Mutating a nanobody against a thioredoxin family protein

The target is a thioredoxin family protein from Chitinibacteraceae, or possibly one domain of it: MKVTLYGPNTKVCHRAEVVLRQTLKAMGASVELEMVRDTAHIRAAHVTAPPEIEVDGHIVSCGRVPTSAEVVAWLDLH

Our starting binder is this nanobody, numbered sequentially along its chain: ELQLVESGGGLVQAGGSLTVSCAASGFTVSSYANGWSRQAPGKERELVAAISSKGGTLYADTVKGRFTISRDNAKNTLYLQMNSLKPEDTAMYYCAKLVHSGGTTYEYWGQGTQVTVSG

Here is the predicted structure of the unmutated complex.
């Protein structure tokens, strides 16, 4: 399972990263986590509403800080 | 038909313990993420504990070390063991099925069970 967060270094994107990392750690999830912060790469990926979170290439969250309940639900996608 | 029925709430003194239960029907609890949320009067609903289909657990900081989520797959039942209860833990407690599908996270919950902690 791979989780990617696209977002520049803003407060909202940082808070999304914190929730994501803390929830994944608490759940003991074995996950490859990728952070894409470079604006040019975010634009090239056609991300329109950062922070954007993808799980195995599927968009699960856009433009907001996810809740821990949402992150828990994302771990059971497959 | 999916149903979640909470029970086991009641009045308990501060420092006491209580276990609340959630009997599930219409789905297998071990196949999904589940959680316990609480809502006190005039406050927003707060997730207090969650368990994934793989058995990983998550706790809110306000209950960590005091509350334990578990499930009994044979009874298709979710539990919340609450120890060292405080008046601040007084709330309606809801169990939930947590599902992400079609780009949306769905929360299905029952009617709740009242827990009242007196000082």
């Amino acid at each position: 399972m791979k989780v990617t967060l696209y977002g520049p270094n803003t407060k909202v994107c940082h808070r999304a990263e914190v929730v994501l990392r803390q929830t994944l750690k608490a759940m003991g999830a074995s996950v490859e986590l990728e952070m894409v912060r470079d604006t040019a790469h975010i634009r090239a990926a056609h991300v329109t509403a950062p922070p954007e979170i993808e799980v195995d290439g599927h968009i699960v969250s856009c433009g907001r800080v996810p809740t821990s309940a949402e992150v828990v639900a994302w771990l059971d996608l497959h | 038909e999916l149903q979640l029925v909470e029970s086991g709430g009641g009045l308990v003194q501060a420092g006491g313990s209580l276990t609340v239960s959630c009997a599930a029907s219409g789905f297998t609890v071990s196949s999904y993420a589940n959680g316990w949320s609480r809502q006190a009067p005039g406050k927003e609903r707060e997730l207090v504990a969650a368990i994934s289909s793989k058995g990983g657990t998550l706790y809110a900081d306000t209950v960590k070390g005091r509350f334990t989520i578990s499930r009994d797959n044979a009874k298709n039942t979710l539990y919340l063991q609450m120890n060292s209860l405080k008046p601040e833990d007084t709330a309606m407690y809801y169990c939930a099925k947590l599902v992400h599908s079609g780009g949306t996270t769905y929360e299905y919950w029952g009617q709740g069970t009242q827990v009242t902690v007196s000082g």

Every structure and every effect on binding discussed here is a computational prediction, not a measurement.

1. We begin with S53H/H100V, and with this mutant, interaction with the target is predicted to be disfavoured. In the starting binder, S53 in CDR2 hydrogen bonds to the target's D76 through both backbone and side chain. H100 in CDR3 lies against the target's V60, A73, W74 and L77 and hydrogen bonds to W74. The mutant cannot be placed reliably on the target, so its contacts are unknown. Valine may be too short for that largely hydrophobic patch, but we cannot separate the two mutations here. The starting sequence remains our working design.

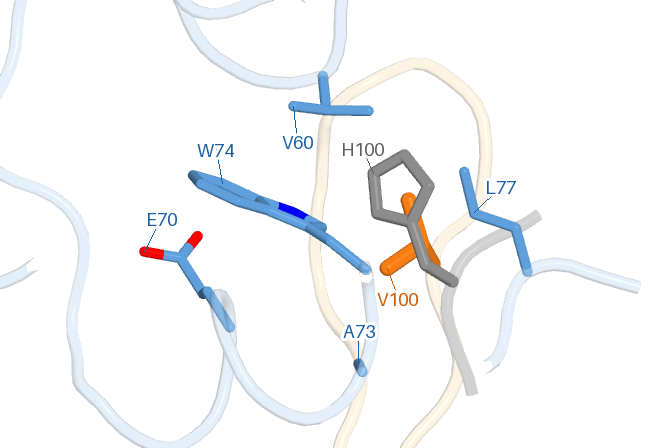
H100V is shown with the old side chain in gray, the new one in orange, and target residues V60, E70, A73, W74 and L77 in blue. Dashes in these pictures mark polar contacts in a single prediction; only those that persist from model to model count as bonds in the text.

2. The mutant assessed next is T105N, and its predicted binding is on par with that of the working design. T105 in CDR3 rests against the target's E70. Asparagine keeps that contact and adds hydrogen bonds to the target's E70 and W74. An amide suits those polar partners, but the bonds may only repay the cost of taking the groups away from water. We keep threonine.

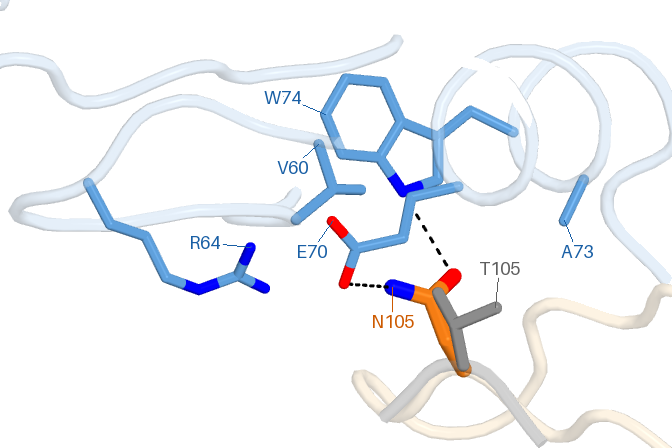
T105N is shown beside target residues V60, R64, E70, A73 and W74.

3. The summary for L58Y/H100F is a predicted improvement. L58 in CDR2 touches the target's A26 and M27. Tyrosine keeps these, extends to the target's T23, S68 and V72, and hydrogen bonds to S68. At binder position 100, phenylalanine gives up the hydrogen bond to the target's W74 but covers the same patch as histidine with a more hydrophobic ring. The binder's A33 also comes to rest against the target's D76. Broader coverage at 58 and better nonpolar burial at 100 could each contribute. Both mutations enter the working design.

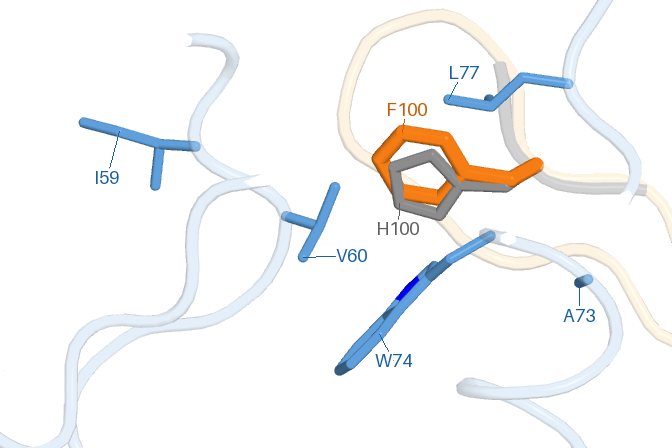
H100F is shown among target residues I59, V60, A73, W74 and L77.

4. F100V is predicted to be unfavourable for binding. The binder's phenylalanine spans the target's V60, A73, W74 and L77, whereas the valine mutant has no dependable bound structure. Both side chains are hydrophobic, so I infer that hydrophobicity alone is not enough, and that this patch needs the reach or flat face of a ring. F100 stays.

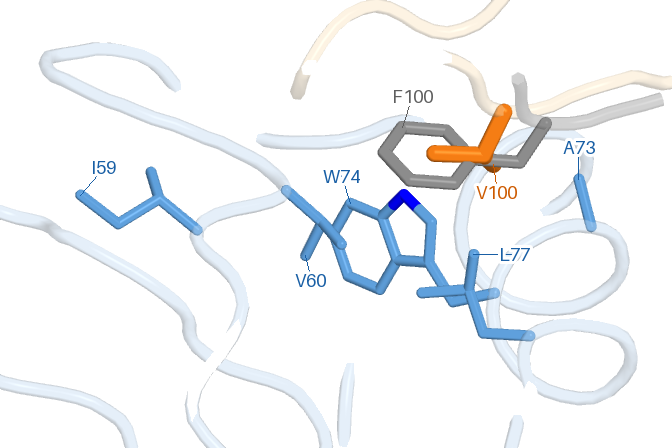
F100V is shown with target residues I59, V60, A73, W74 and L77.

5. With L98V, interaction with the target is expected to be strongly disfavoured. In the working design, L98 in CDR3 sits against the helical target residues A69 and V72. How the mutant would dock is uncertain. Valine is shorter and branches closer to the backbone, so it may fail to reach the helix or may alter the shape of the binder's loop. We retain leucine.

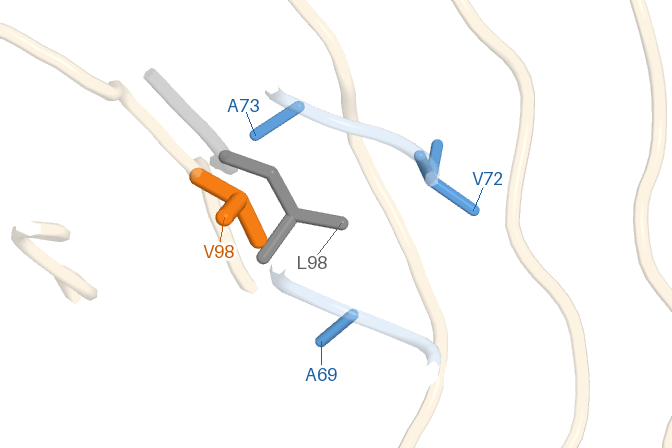
L98V is shown next to target residues A69, V72 and A73.

6. Now we assess L98Y/F100Y, whose computed binding is far weaker than that of the working design. The binder's L98 meets the target's A69 and V72, and its F100 covers the patch around the target's W74. We have no trustworthy placement for the tyrosines. A large ring at 98 could crowd the helix, and a hydroxyl at 100 could be buried without a partner, but either or both may be responsible. Neither mutation is kept.

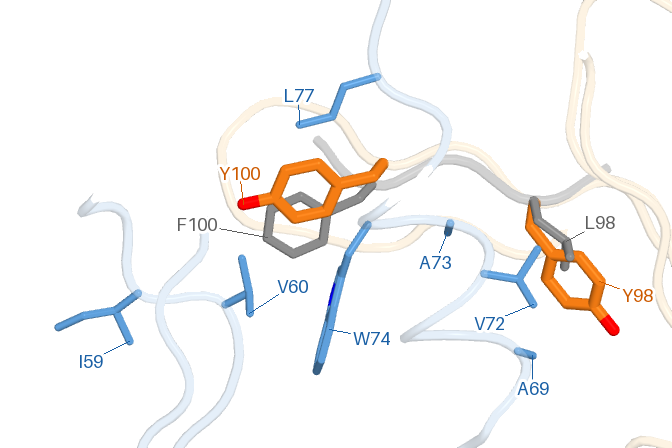
L98Y/F100Y is shown with target residues including V60, A69, V72, A73, W74 and L77.

7. For T105R, the prediction comes down to a large setback. The binder's threonine touches the target's E70, so you might expect arginine to form a salt bridge there. Yet no convincing complex emerges. Perhaps the long side chain does not fit at such close range, since an opposite charge helps only if the geometry allows it. The working design is unchanged.

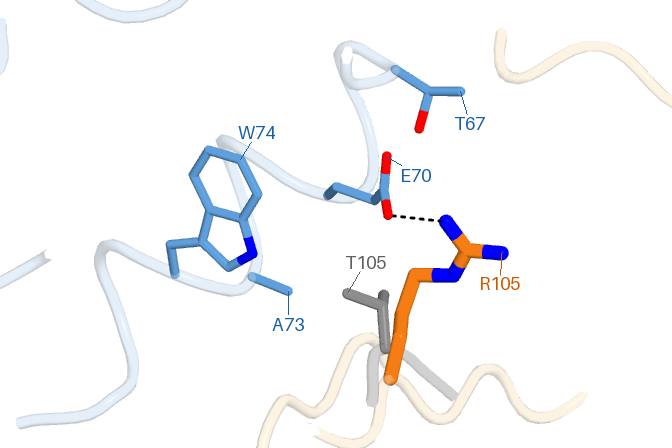
T105R is shown near target residues T67, E70, A73 and W74.

8. F100L/E107R is modelled as highly unfavourable for binding. The binder's F100 lies on the hydrophobic patch, while E107, also in CDR3, only grazes the target's T67 and A69. The mutant's position on the target is too uncertain to read contacts from. Losing the ring is a plausible cause, as it is with valine, but the charge reversal at 107 may matter too. We carry neither forward.

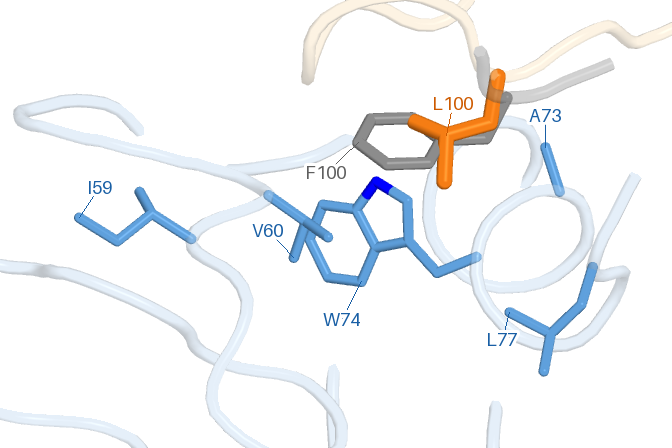
F100L is shown alongside target residues I59, V60, A73, W74 and L77.

9. We return to T105N, now in a binder carrying Y58 and F100, and interaction with the target is predicted to be favoured. Asparagine preserves threonine's contact with the target's E70 and adds a hydrogen bond to the target's W74, while the binder's L98 loses touch with the target's V72. The same mutation is neutral in the starting sequence, so its value may depend on its surroundings. One possibility is that W74 is more available as a partner once the binder's H100 is gone. N105 joins the working design.

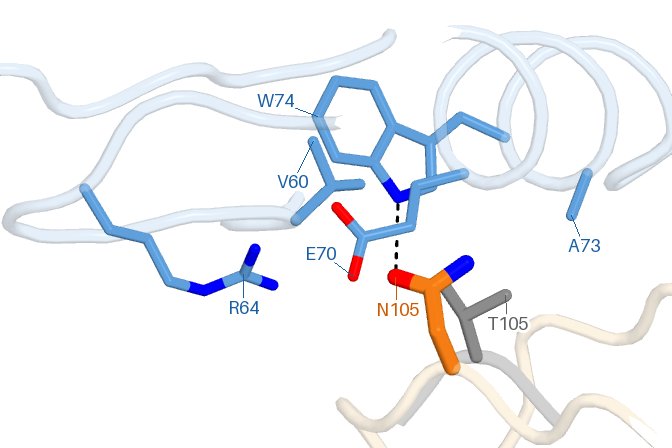
T105N is shown with target residues V60, R64, E70, A73 and W74.

10. Here the mutant is S52T, and its predicted binding is stronger than that of the working design. S52 in CDR2 makes only glancing contact with the target's D76, and threonine settles against it. Threonine keeps the hydroxyl and adds a methyl group, which probably fills a little space beside an aspartate already held by the binder's A33 and S53. We adopt T52.

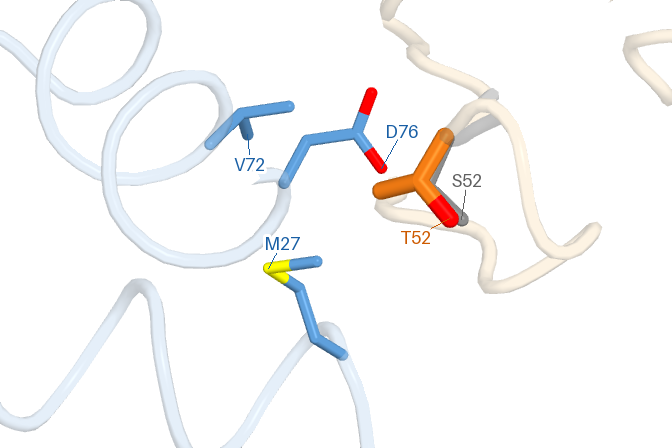
S52T is shown beside target residues M27, V72 and D76.

11. K54N, in short, is a neutral change in the prediction. K54 in CDR2 leans on H78, the last residue of the target chain. The shorter asparagine only brushes the target's H78 and D76. Losing both the positive charge and the closer contact makes little difference, which suggests that this position contributes little. We stay with lysine.

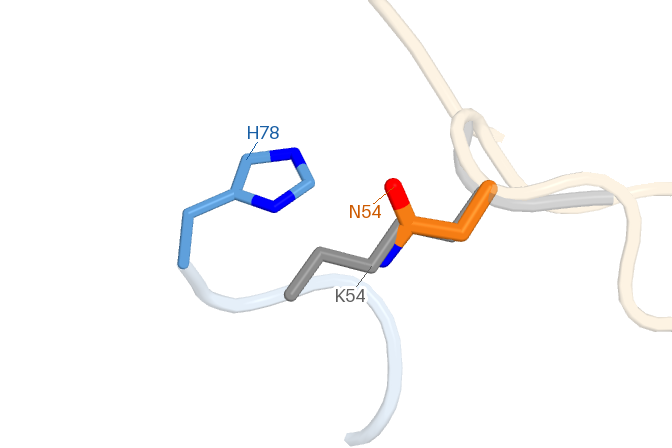
K54N is shown next to target residue H78.

12. Y58L is computed to be very unfavourable for binding. In the working design, the binder's tyrosine contacts the target's T23, A26, M27, S68 and V72, though its earlier hydrogen bond to S68 is no longer seen. Leucine holds on to T23, A26 and M27 but loses S68 and V72. This reversal isolates position 58, and it suggests that the ring matters because it bridges two helical stretches of the target. Y58 stays.

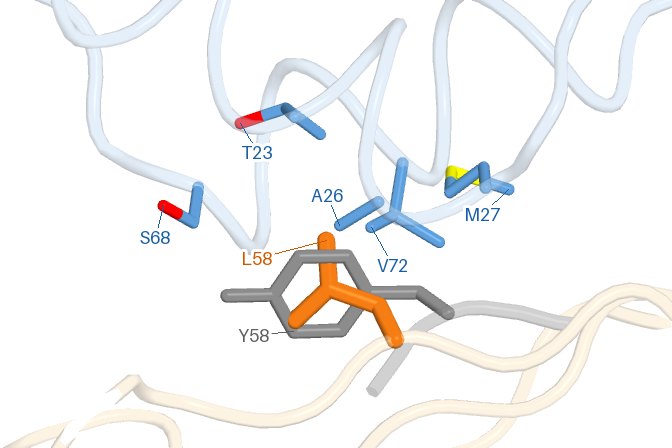
Y58L is shown among target residues T23, A26, M27, S68 and V72.

13. With Y32N, interaction with the target is expected to be essentially unaffected. Y32 in CDR1 is only just in contact with the target's D76, and the same is true of asparagine. This ring apparently covers little of the target, so exchanging it for a small polar group neither costs nor gains much. The working design keeps tyrosine.

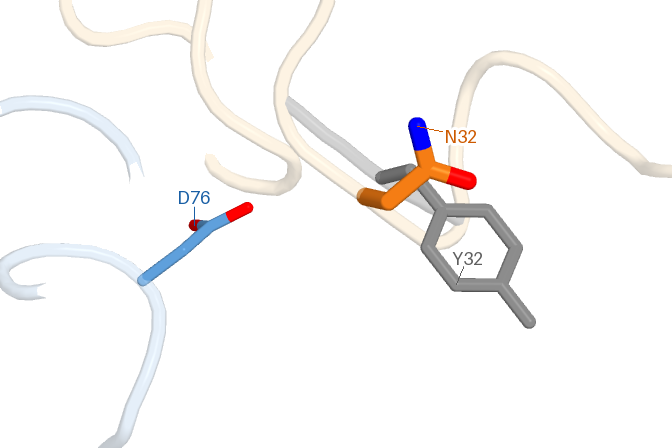
Y32N is shown near target residue D76.

14. Next we assess S53H on its own, and its modelled binding is about level with that of the working design. Like serine, histidine hydrogen bonds to the target's D76 through backbone and side chain. It also packs against the target's D76 and H78, with no evident benefit. This points towards H100V as the trouble in our first mutant, although the surrounding sequence now differs. We keep serine.

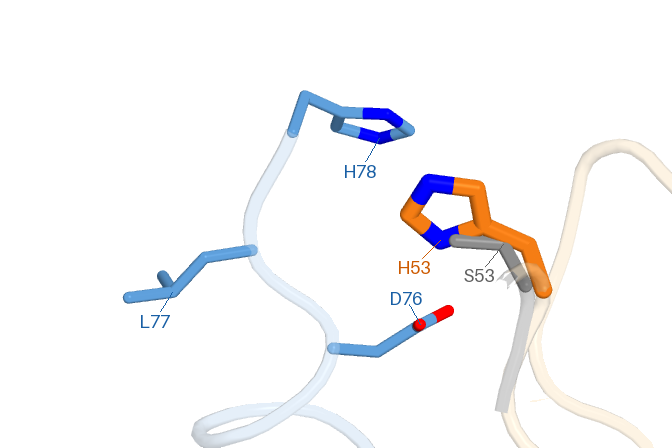
S53H is shown with target residues D76, L77 and H78.

15. The verdict on N105L is a predicted setback. The binder's asparagine touches the target's E70 and hydrogen bonds to its W74. Leucine lies against the target's A69 and E70 but cannot make that bond. Elsewhere, the binder's L98 loses contact with the target's A69, and the binder's E107 is no longer close to the like charge of E70. Any relief from that repulsion seems to be outweighed, perhaps because a nonpolar side chain suits this spot poorly and shifts the loop. N105 is retained.

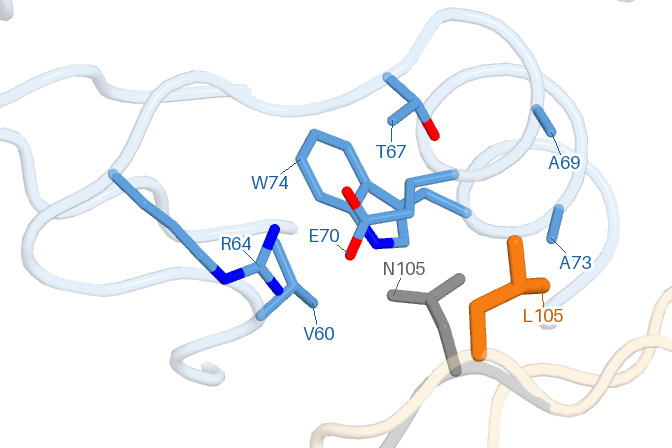
N105L is shown with target residues including T67, A69, E70, A73 and W74.

16. N105T is unfavourable for predicted binding. This time threonine, like asparagine, both touches the target's E70 and hydrogen bonds to its W74, and the binder's E107 again ends up clear of E70. The contacts do not explain the loss. The result agrees with the ninth mutant in preferring asparagine, but it warns us against crediting the W74 bond alone. We keep N105.

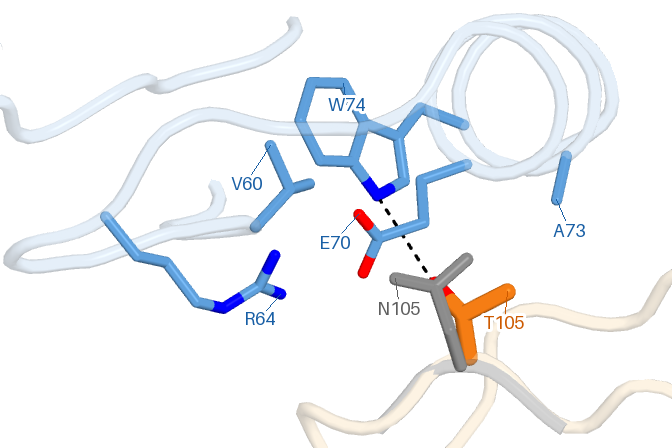
N105T is shown beside target residues V60, R64, E70, A73 and W74.

The best design overall carries S52T/L58Y/H100F/T105N. It is predicted to bind far better than the starting nanobody, with moderate confidence in the modelled interface.

Here is its sequence: ELQLVESGGGLVQAGGSLTVSCAASGFTVSSYANGWSRQAPGKERELVAAITSKGGTYYADTVKGRFTISRDNAKNTLYLQMNSLKPEDTAMYYCAKLVFSGGTNYEYWGQGTQVTVSG

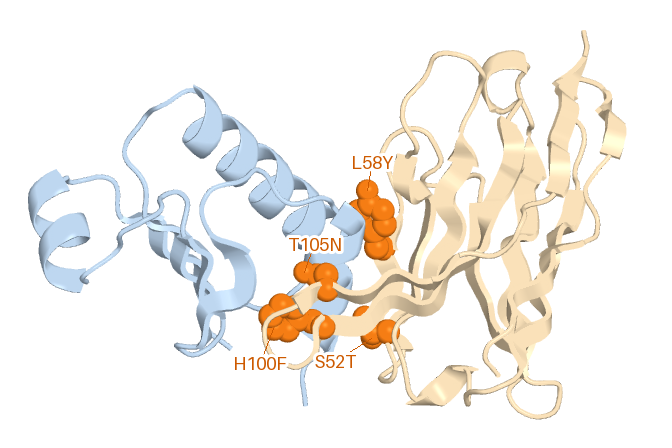
The whole final complex is shown with the target in pale blue, the binder in pale orange, and the side chains that differ from the start as orange spheres.

So what does this target want from a binder? The predictions favour aromatic rings in two places. Tyrosine at binder position 58 reaches from the target's T23, A26 and M27 across to S68 and V72. Phenylalanine at binder position 100 covers the target's V60, A73, W74 and L77, although its advantage over histidine is never tested alone. They also favour keeping leucine at binder position 98, against the target's A69.

Around that core, the predictions favour compact polar side chains. Asparagine does best at binder position 105, beside the target's E70 and W74, once both rings are present. Threonine at binder position 52 fits against the target's D76, which also takes hydrogen bonds from the binder's A33 and S53. Binder positions 32, 53 and 54 each tolerate the one replacement tried.

The predictions argue against trading the binder's rings at 58 or 100 for smaller aliphatic side chains, shortening 98 to valine, putting tyrosine at both 98 and 100, and placing arginine or leucine at 105.